Researcher: The target is a Cupin 2 conserved barrel domain-containing protein from Deinococcus: MSESRPDRPHPIALHRYDLAAQLARLRSEAPLREHGRDSLTLVRDADFTLLLMVLVTGQGLPEHTAPGPISVLVLDGRVAFSSQGQRLELGPHGLVTLPARVPHEVVALENSAILITIAVPVTHTDAQGLEQERRLRSGQPGGSPDLRP

The starting design is a 74-residue minibinder: SEEVEEVARRAREVAREGKRTGDYEGARRALEEIAREHNAPLLPLPNPKYILFLDDASFDIDPRAGKLKVYLSR

A model of the two together, with the target as the first chain:
């Protein structure tokens, strides 16, 4: 019985992930064999995404952008990470970060697993949405922080 | 799952409409709305194409071809 409606974030609690187990699962599944890529989204929050991805040699994500800052951590294998004329080769524990909307490409040089974080801060609601939140709670006890986050 | 089926149906419709009309900006906006409603990453690619990620499914979406491909991770 699923009630995960998309119009607001799910309640958040402490969650533990076993990445070794998740990687074993992804590596056993048909999309990796058929397309050379498979993924599992571990966290889908309004402002935070955590994506686990496995890639066969030669596969990857063609040049693209993300709407927020990203990190890419290599868990095993080796990838080439390219952005704006730079190409970096990353092995296990290699980590890169990029600001929002910077074009980049990832290509697996070996069968690889990577962990992608996308931070999607307050982006498109703009300051007016934050101002309305402040008004709705103005005058409340609570005191100093009239906003949040 | 119910969410995967709903997103697949909606995204397929967006891709088909994009092919039928040639309105790829409309397709982009519709996919961004779906992604926002589901708190799901949407990666834009050239052409344009898109990858949308749910918990254990992803979707390759091609408005020029009017097609959607669903990948289930179990």
């Amino acid at each position: 019985m699923s009630e995960s409606r998309p119009d607001r974030p799910h309640p958040i609690a402490l969650h533990r992930y076993d990445l070794a187990a998740q990687l074993a699962r992804l590596r056993s599944e048909a999309p990796l064999r058929e397309h050379g890529r498979d993924s599992l989204t571990l966290v889908r929050d309004a402002d935070f995404t955590l994506l686990l991805m496995v890639l066969v040699t030669g596969q990857g994500l063609p040049e693209h952008t993300a709407p927020g800052p990203i990190s890419v951590l290599v868990l095993d294998g080796r990838v080439a990470f390219s952005s704006q004329g730079q190409r970096l080769e990353l092995g296990p524990h290699g980590l890169v970060t990029l600001p929002a909307r910077v074009p980049h490409e990832v290509v697996a040089l070996e069968n690889s697993a990577i962990l992608i974080t996308i931070a999607v801060p307050v982006t498109h609601t703009d300051a007016q949405g934050l101002e309305q939140e402040r008004r709705l709670r103005s005058g409340q006890p609570g005191g100093s922080p009239d906003l949040r986050p | 799952s119910e969410e995967v089926e709903e997103v697949a149906r909606r995204a397929r419709e967006v891709a088909r409409e994009g092919k039928r009309t040639g309105d790829y900006e409309g397709a982009r906006r519709a996919l961004e709305e779906i992604a926002r409603e589901h708190n799901a990453p949407l990666l834009p690619l050239p052409n344009p194409k898109y990858i949308l990620f749910l918990d254990d499914a992803s979707f390759d979406i091609d408005p020029r071809a009017g097609k959607l491909k669903v990948y289930l991770s179990r």

How does it sit?

Modeller: The structures and binding outcomes here are all computed, not measured. Binder L43 and L45 rest on target H64, while binder F53 lies against target S39, L51 and M53. Binder E3 and D55 form salt bridges with target R44, and binder D60 with target R37.

Researcher: What does R74F do? The binder's terminal arginine makes a backbone hydrogen bond to target E29.

Modeller: It is predicted to strengthen binding and becomes the current lead. F74 rests against target E29, perhaps covering its nonpolar stem. Binder P41 and L43 also reach target I118 and A66, respectively, although binder S73 loses its hydrogen bond to target D38.

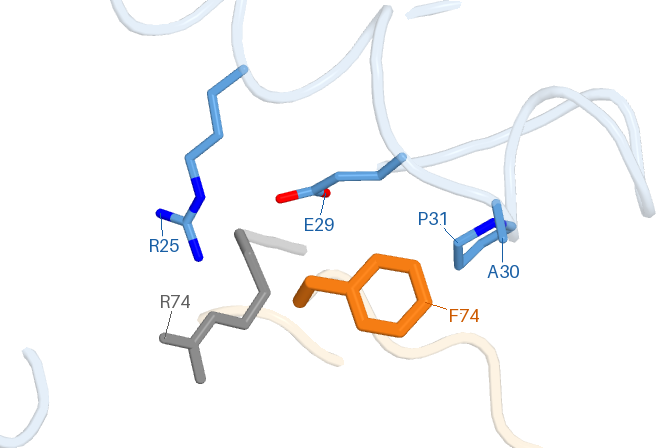
R74F near target R25 and E29, with the old side chain gray, the new one orange and target residues blue. These views use one predicted model apiece and draw its polar contacts as dashes; the discussion ignores those that don't recur across predictions.

Researcher: And I51V, in the binder's second strand? The isoleucine grazes target R37, L61 and P62.

Modeller: Predicted affinity decreases, so I51 stays. Valine brushes only target R37, suggesting that the extra reach of isoleucine is useful.

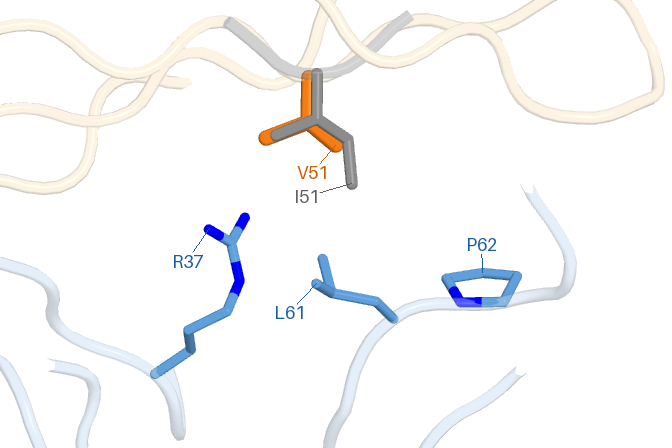
I51V beside target R37, L61 and P62.

Researcher: What about E3K+I51V+D55K? Besides shortening I51, it replaces both binder acids paired with target R44. D55 also hydrogen-bonds to target T41.

Modeller: Predicted binding is far weaker, and the candidate is dropped. No reliable pose emerges. Two lysines facing an arginine probably repel it, though their effects aren't separated from the valine's.

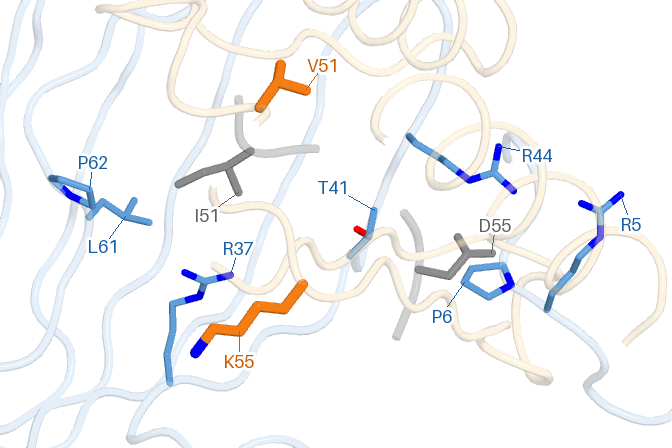
D55K and I51V overlaid on the earlier pose, near target R37, T41 and R44.

Researcher: How does P44E fare? This first-strand proline shares a backbone hydrogen bond with target T65.

Modeller: It is predicted to destabilize the complex greatly, so the current lead stands. The binder's placement becomes uncertain. Proline's rigidity may help in this sequence context, but the contacts don't establish that.

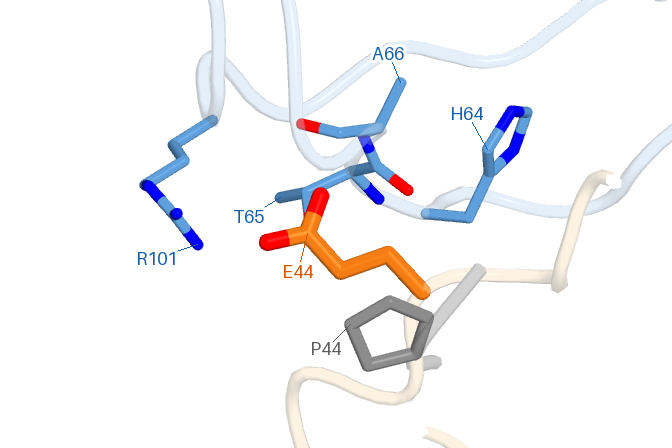
P44E overlaid on the earlier pose, near target H64, T65 and R101.

Researcher: Next door is L43F, where the leucine lies on target H64 and A66.

Modeller: The modelled interaction gets much weaker, and the current lead is unchanged. There is no dependable pose to inspect. The ring may be hard to accommodate with the rest of the binder as it stands.

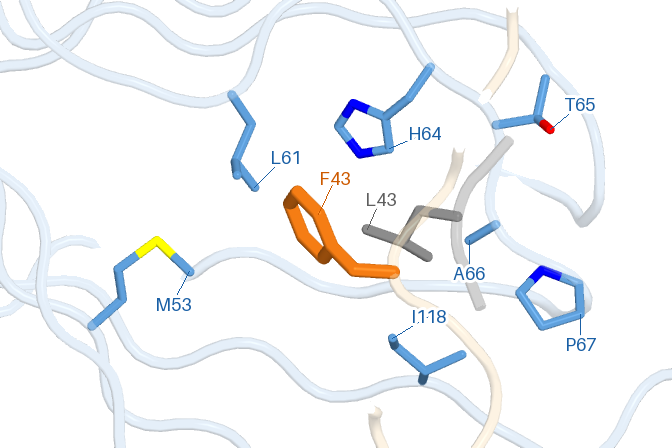
L43F overlaid on the earlier pose, among target L61, H64, A66 and I118.

Researcher: What of H38Y, in the binder's second helix? The histidine has a backbone hydrogen bond to target R44.

Modeller: Predicted affinity is about the same, so the candidate isn't adopted. Tyrosine keeps that bond, as a backbone contact allows. The pose shifts, parting binder L43 from target A66 and binder F74 from target E29.

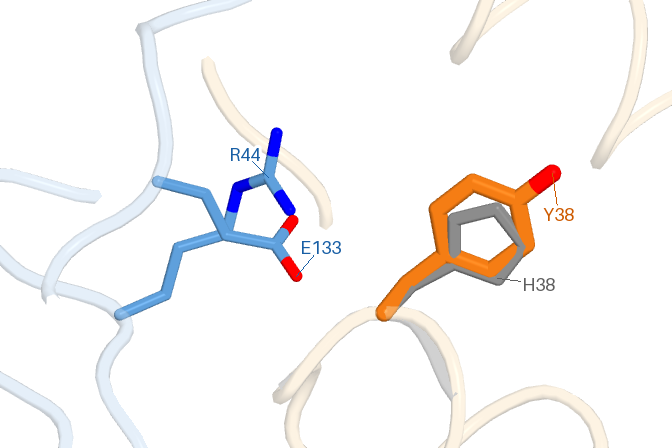
H38Y near target R44 and E133, with the old binder overlaid on the new pose.

Researcher: Consider L45I+L54P+F74Y. Binder L45 touches target P62 and H64, L54 touches target R44, and F74 touches target E29.

Modeller: Predicted affinity decreases sharply, and none of these is kept. The binder finds no convincing position. Proline removes a backbone hydrogen-bond donor and could distort the second strand, but no change is isolated.

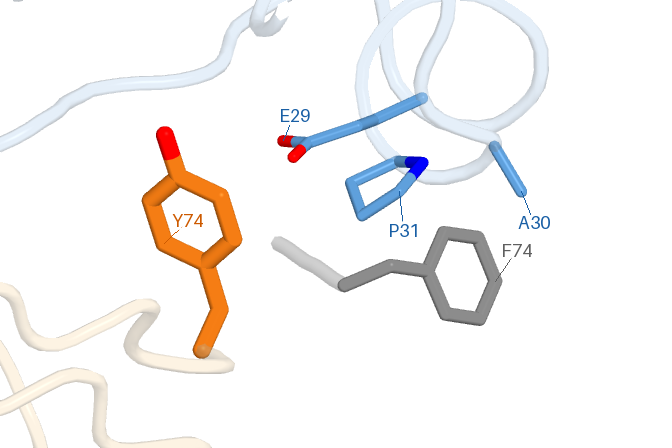
F74Y overlaid on the earlier pose, beside target E29, A30 and P31.

Researcher: And K49F+K69F+F74R? Neither binder lysine has a consistent target partner, while F74 rests on target E29.

Modeller: This is predicted to weaken binding greatly and is discarded, with no trustworthy pose. It undoes the earlier gain at 74, and replacing two charges with aromatic rings might also disturb the binder's sheet.

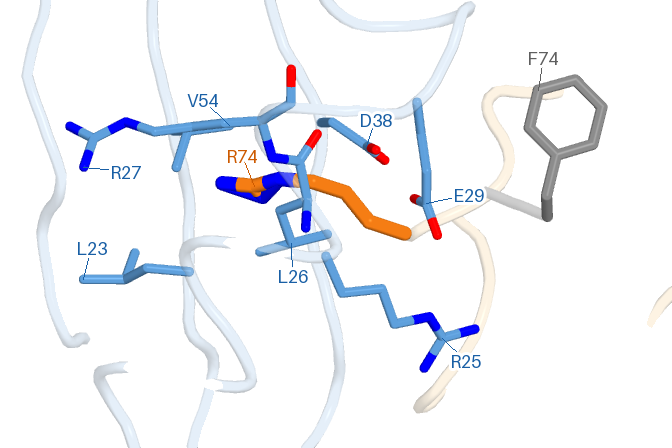
F74R overlaid on the earlier pose, near target R25, E29 and D38.

Researcher: What happens with H38Y+L43F+P44E? In the current lead, those positions contact target R44, H64 and A66, and T65, respectively.

Modeller: Together they are predicted to stabilize the complex, and all three enter the current lead. Y38 and E44 keep the backbone bonds, while F43 spreads across target L61, H64, A66, P67 and I118. Binder S73 regains target D38, though F74 leaves target E29. Singly, one change was neutral and two were very unfavorable, so the benefit depends on combining them. Perhaps removing the proline lets the strand adjust and seat the ring.

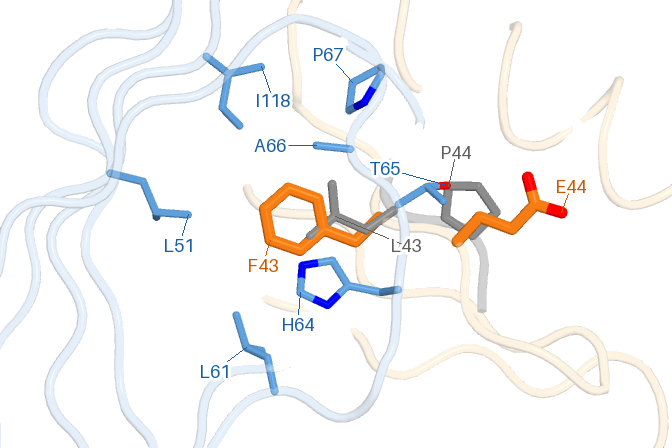
L43F and P44E against target L61, H64, T65, A66, P67 and I118.

Researcher: How about P41Y? This binder loop proline sits against target T49 and I118.

Modeller: Predicted binding is much weaker, so P41 remains. No clear arrangement emerges. Tyrosine may be too bulky here, or the loop may need proline's constraint.

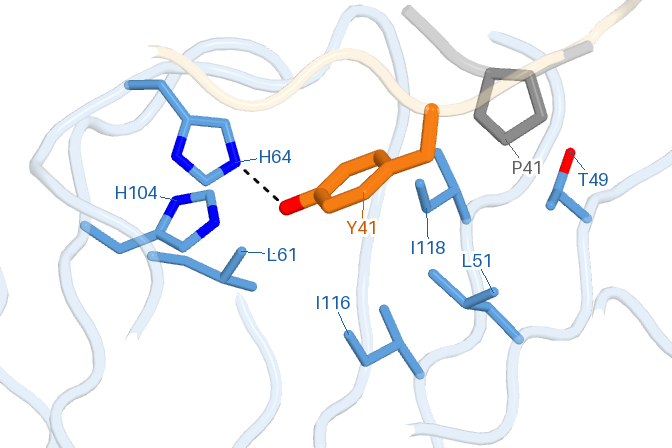
P41Y near target T49, L51 and I118.

Researcher: Take E3Y+F53W+Y71F. Binder E3 pairs with target R44, F53 covers target S39, L51 and M53, and Y71 leans on target H35.

Modeller: The modelled interaction gets far weaker, and the candidate is set aside without a settled pose. A lost salt bridge or crowding by tryptophan could contribute, but neither can be singled out.

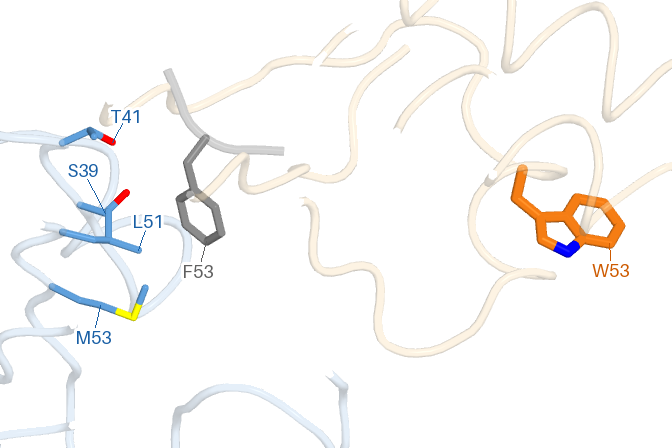
F53W overlaid on the earlier pose, by target S39, L51 and M53.

Researcher: What if Y71P alone replaces that tyrosine on target H35?

Modeller: It is predicted to destabilize the complex severely, so Y71 stays. The binder cannot be placed reliably. Proline removes the aromatic surface and probably disrupts the fourth strand.

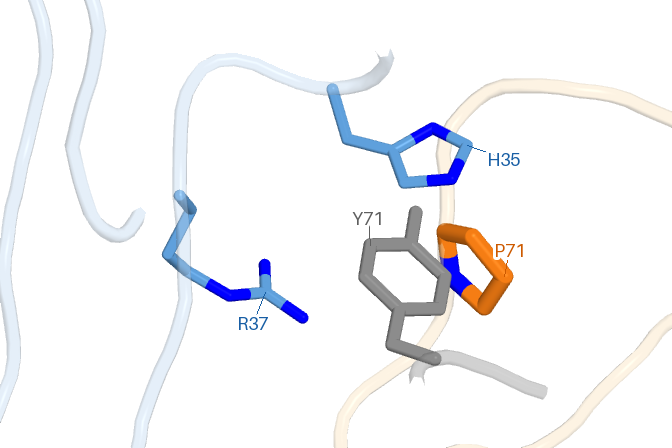
Y71P overlaid on the earlier pose, near target H35 and R37.

Researcher: And P46K? This first-strand proline only skims target E63.

Modeller: Predicted affinity increases greatly, making this the current lead. K46 forms a salt bridge with target E63, the likely reason, since a long, positive side chain can engage an acid that proline could not. Binder L54 and F74 also settle back against target R44 and E29, respectively.

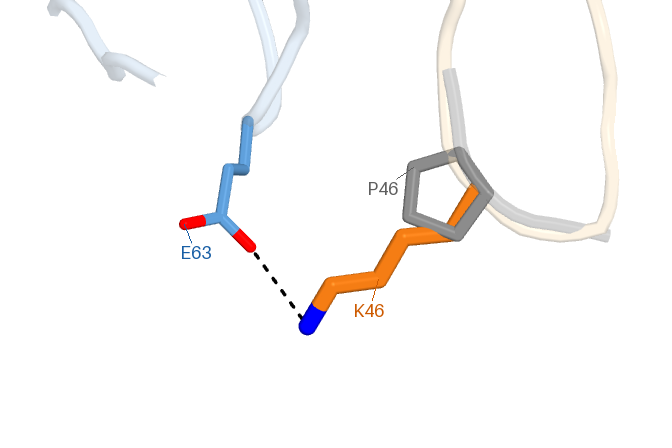
P46K beside target E63.

Researcher: What about E3W+L54W+Y71S? Binder E3 and L54 both contact target R44, and Y71 contacts target H35.

Modeller: These are predicted to weaken binding substantially and aren't retained. W54 still lies on target R44, but W3 merely grazes target S4, and S71 hardly reaches target H35. Losing the salt bridge and aromatic contact plausibly outweighs a new hydrogen bond from binder S58 to target R37.

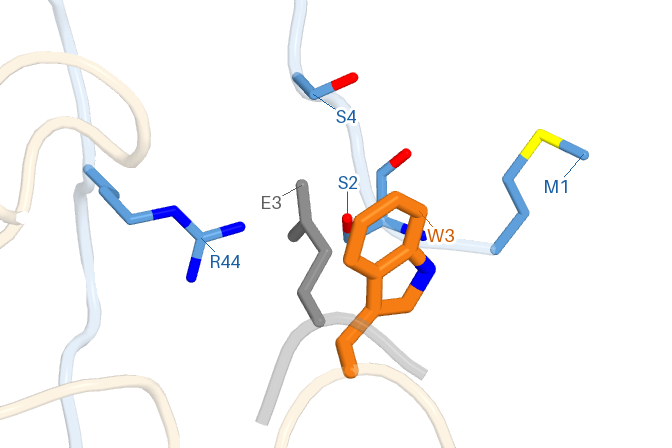
E3W with target S4 and R44.

Researcher: How does F43L+L52M+F74R compare? Binder F43 covers the patch around target H64, L52 has no lasting contact, and F74 now rests on target R25 and E29.

Modeller: Predicted binding is essentially unchanged, so the current lead holds. L43 keeps target L61, H64 and A66 but loses P67 and I118. Binder M52 stays unengaged, and R74 makes backbone hydrogen bonds to target R25 and E29. Gains and losses may cancel, and neither phenylalanine appears indispensable in this setting.

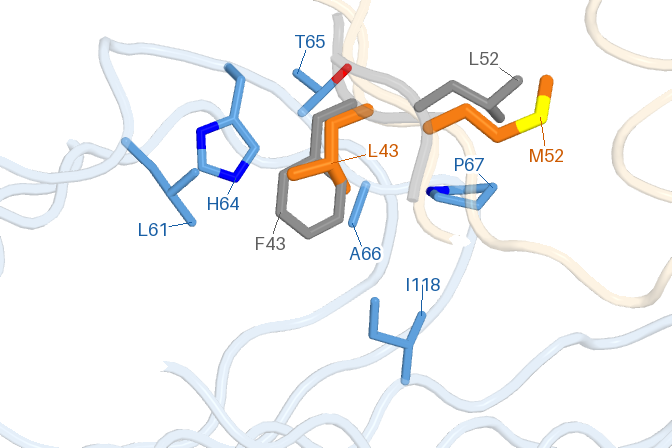
F43L and L52M with target L61, H64, A66, P67 and I118.

Researcher: And L42W+L72D+F74E? Binder L42 brushes target T65 and P67, L72 has a backbone hydrogen bond to target R33, and F74 touches target R25 and E29.

Modeller: The modelled interaction gets much weaker, and the changes are dropped. In a shifted pose, W42 lies on target P67, but D72 only skims target P31 and E74 has no stable partner. Acids near target E29 may drive the binder's tail away, though the changes aren't separated.

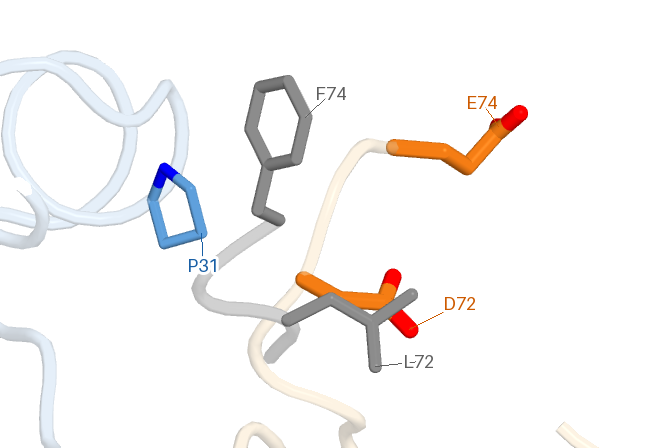
F74E and L72D near target P31, with the old binder overlaid on the new pose.

Researcher: Which design comes out best overall?

Modeller: The one carrying H38Y+L43F+P44E+P46K+R74F: SEEVEEVARRAREVAREGKRTGDYEGARRALEEIAREYNAPLFELKNPKYILFLDDASFDIDPRAGKLKVYLSF

Its predicted binding is far stronger than the starting design's, and its interface is modelled with confidence.

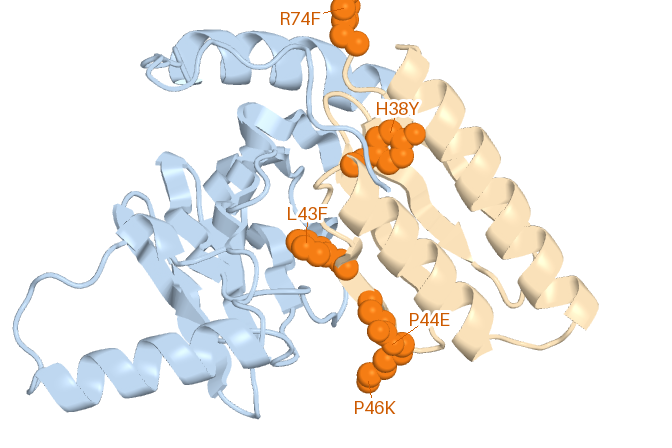
The final complex, with the target pale blue, the binder pale orange and side chains that differ from the start as orange spheres.

Researcher: So what does this target want from a binder?

Modeller: The predictions favor complementary charges: lysine at binder 46 for target E63, and acids at binder 3 and 55 for target R44, although those acids were only changed alongside other residues. Binder D60 keeps its pairing with target R37 but is untested.

They also favor fitted nonpolar contacts: compact P41 against target T49 and I118, hydrophobic side chains at binder 43 and 45 around target H64, and isoleucine over valine at binder 51. Binder F53 covers target L51 and M53, and binder Y71 covers target H35. Binder 44 pairs its backbone with target T65, and F43 and E44 are favored together with Y38, though neither is alone. At binder 74, phenylalanine suits the predictions, with arginine tolerated in some contexts.

The predictions argue against bulk at binder 41 and proline at 71. Less directly, they disfavor proline at 54, lysines facing target R44, and acids in the binder's tail.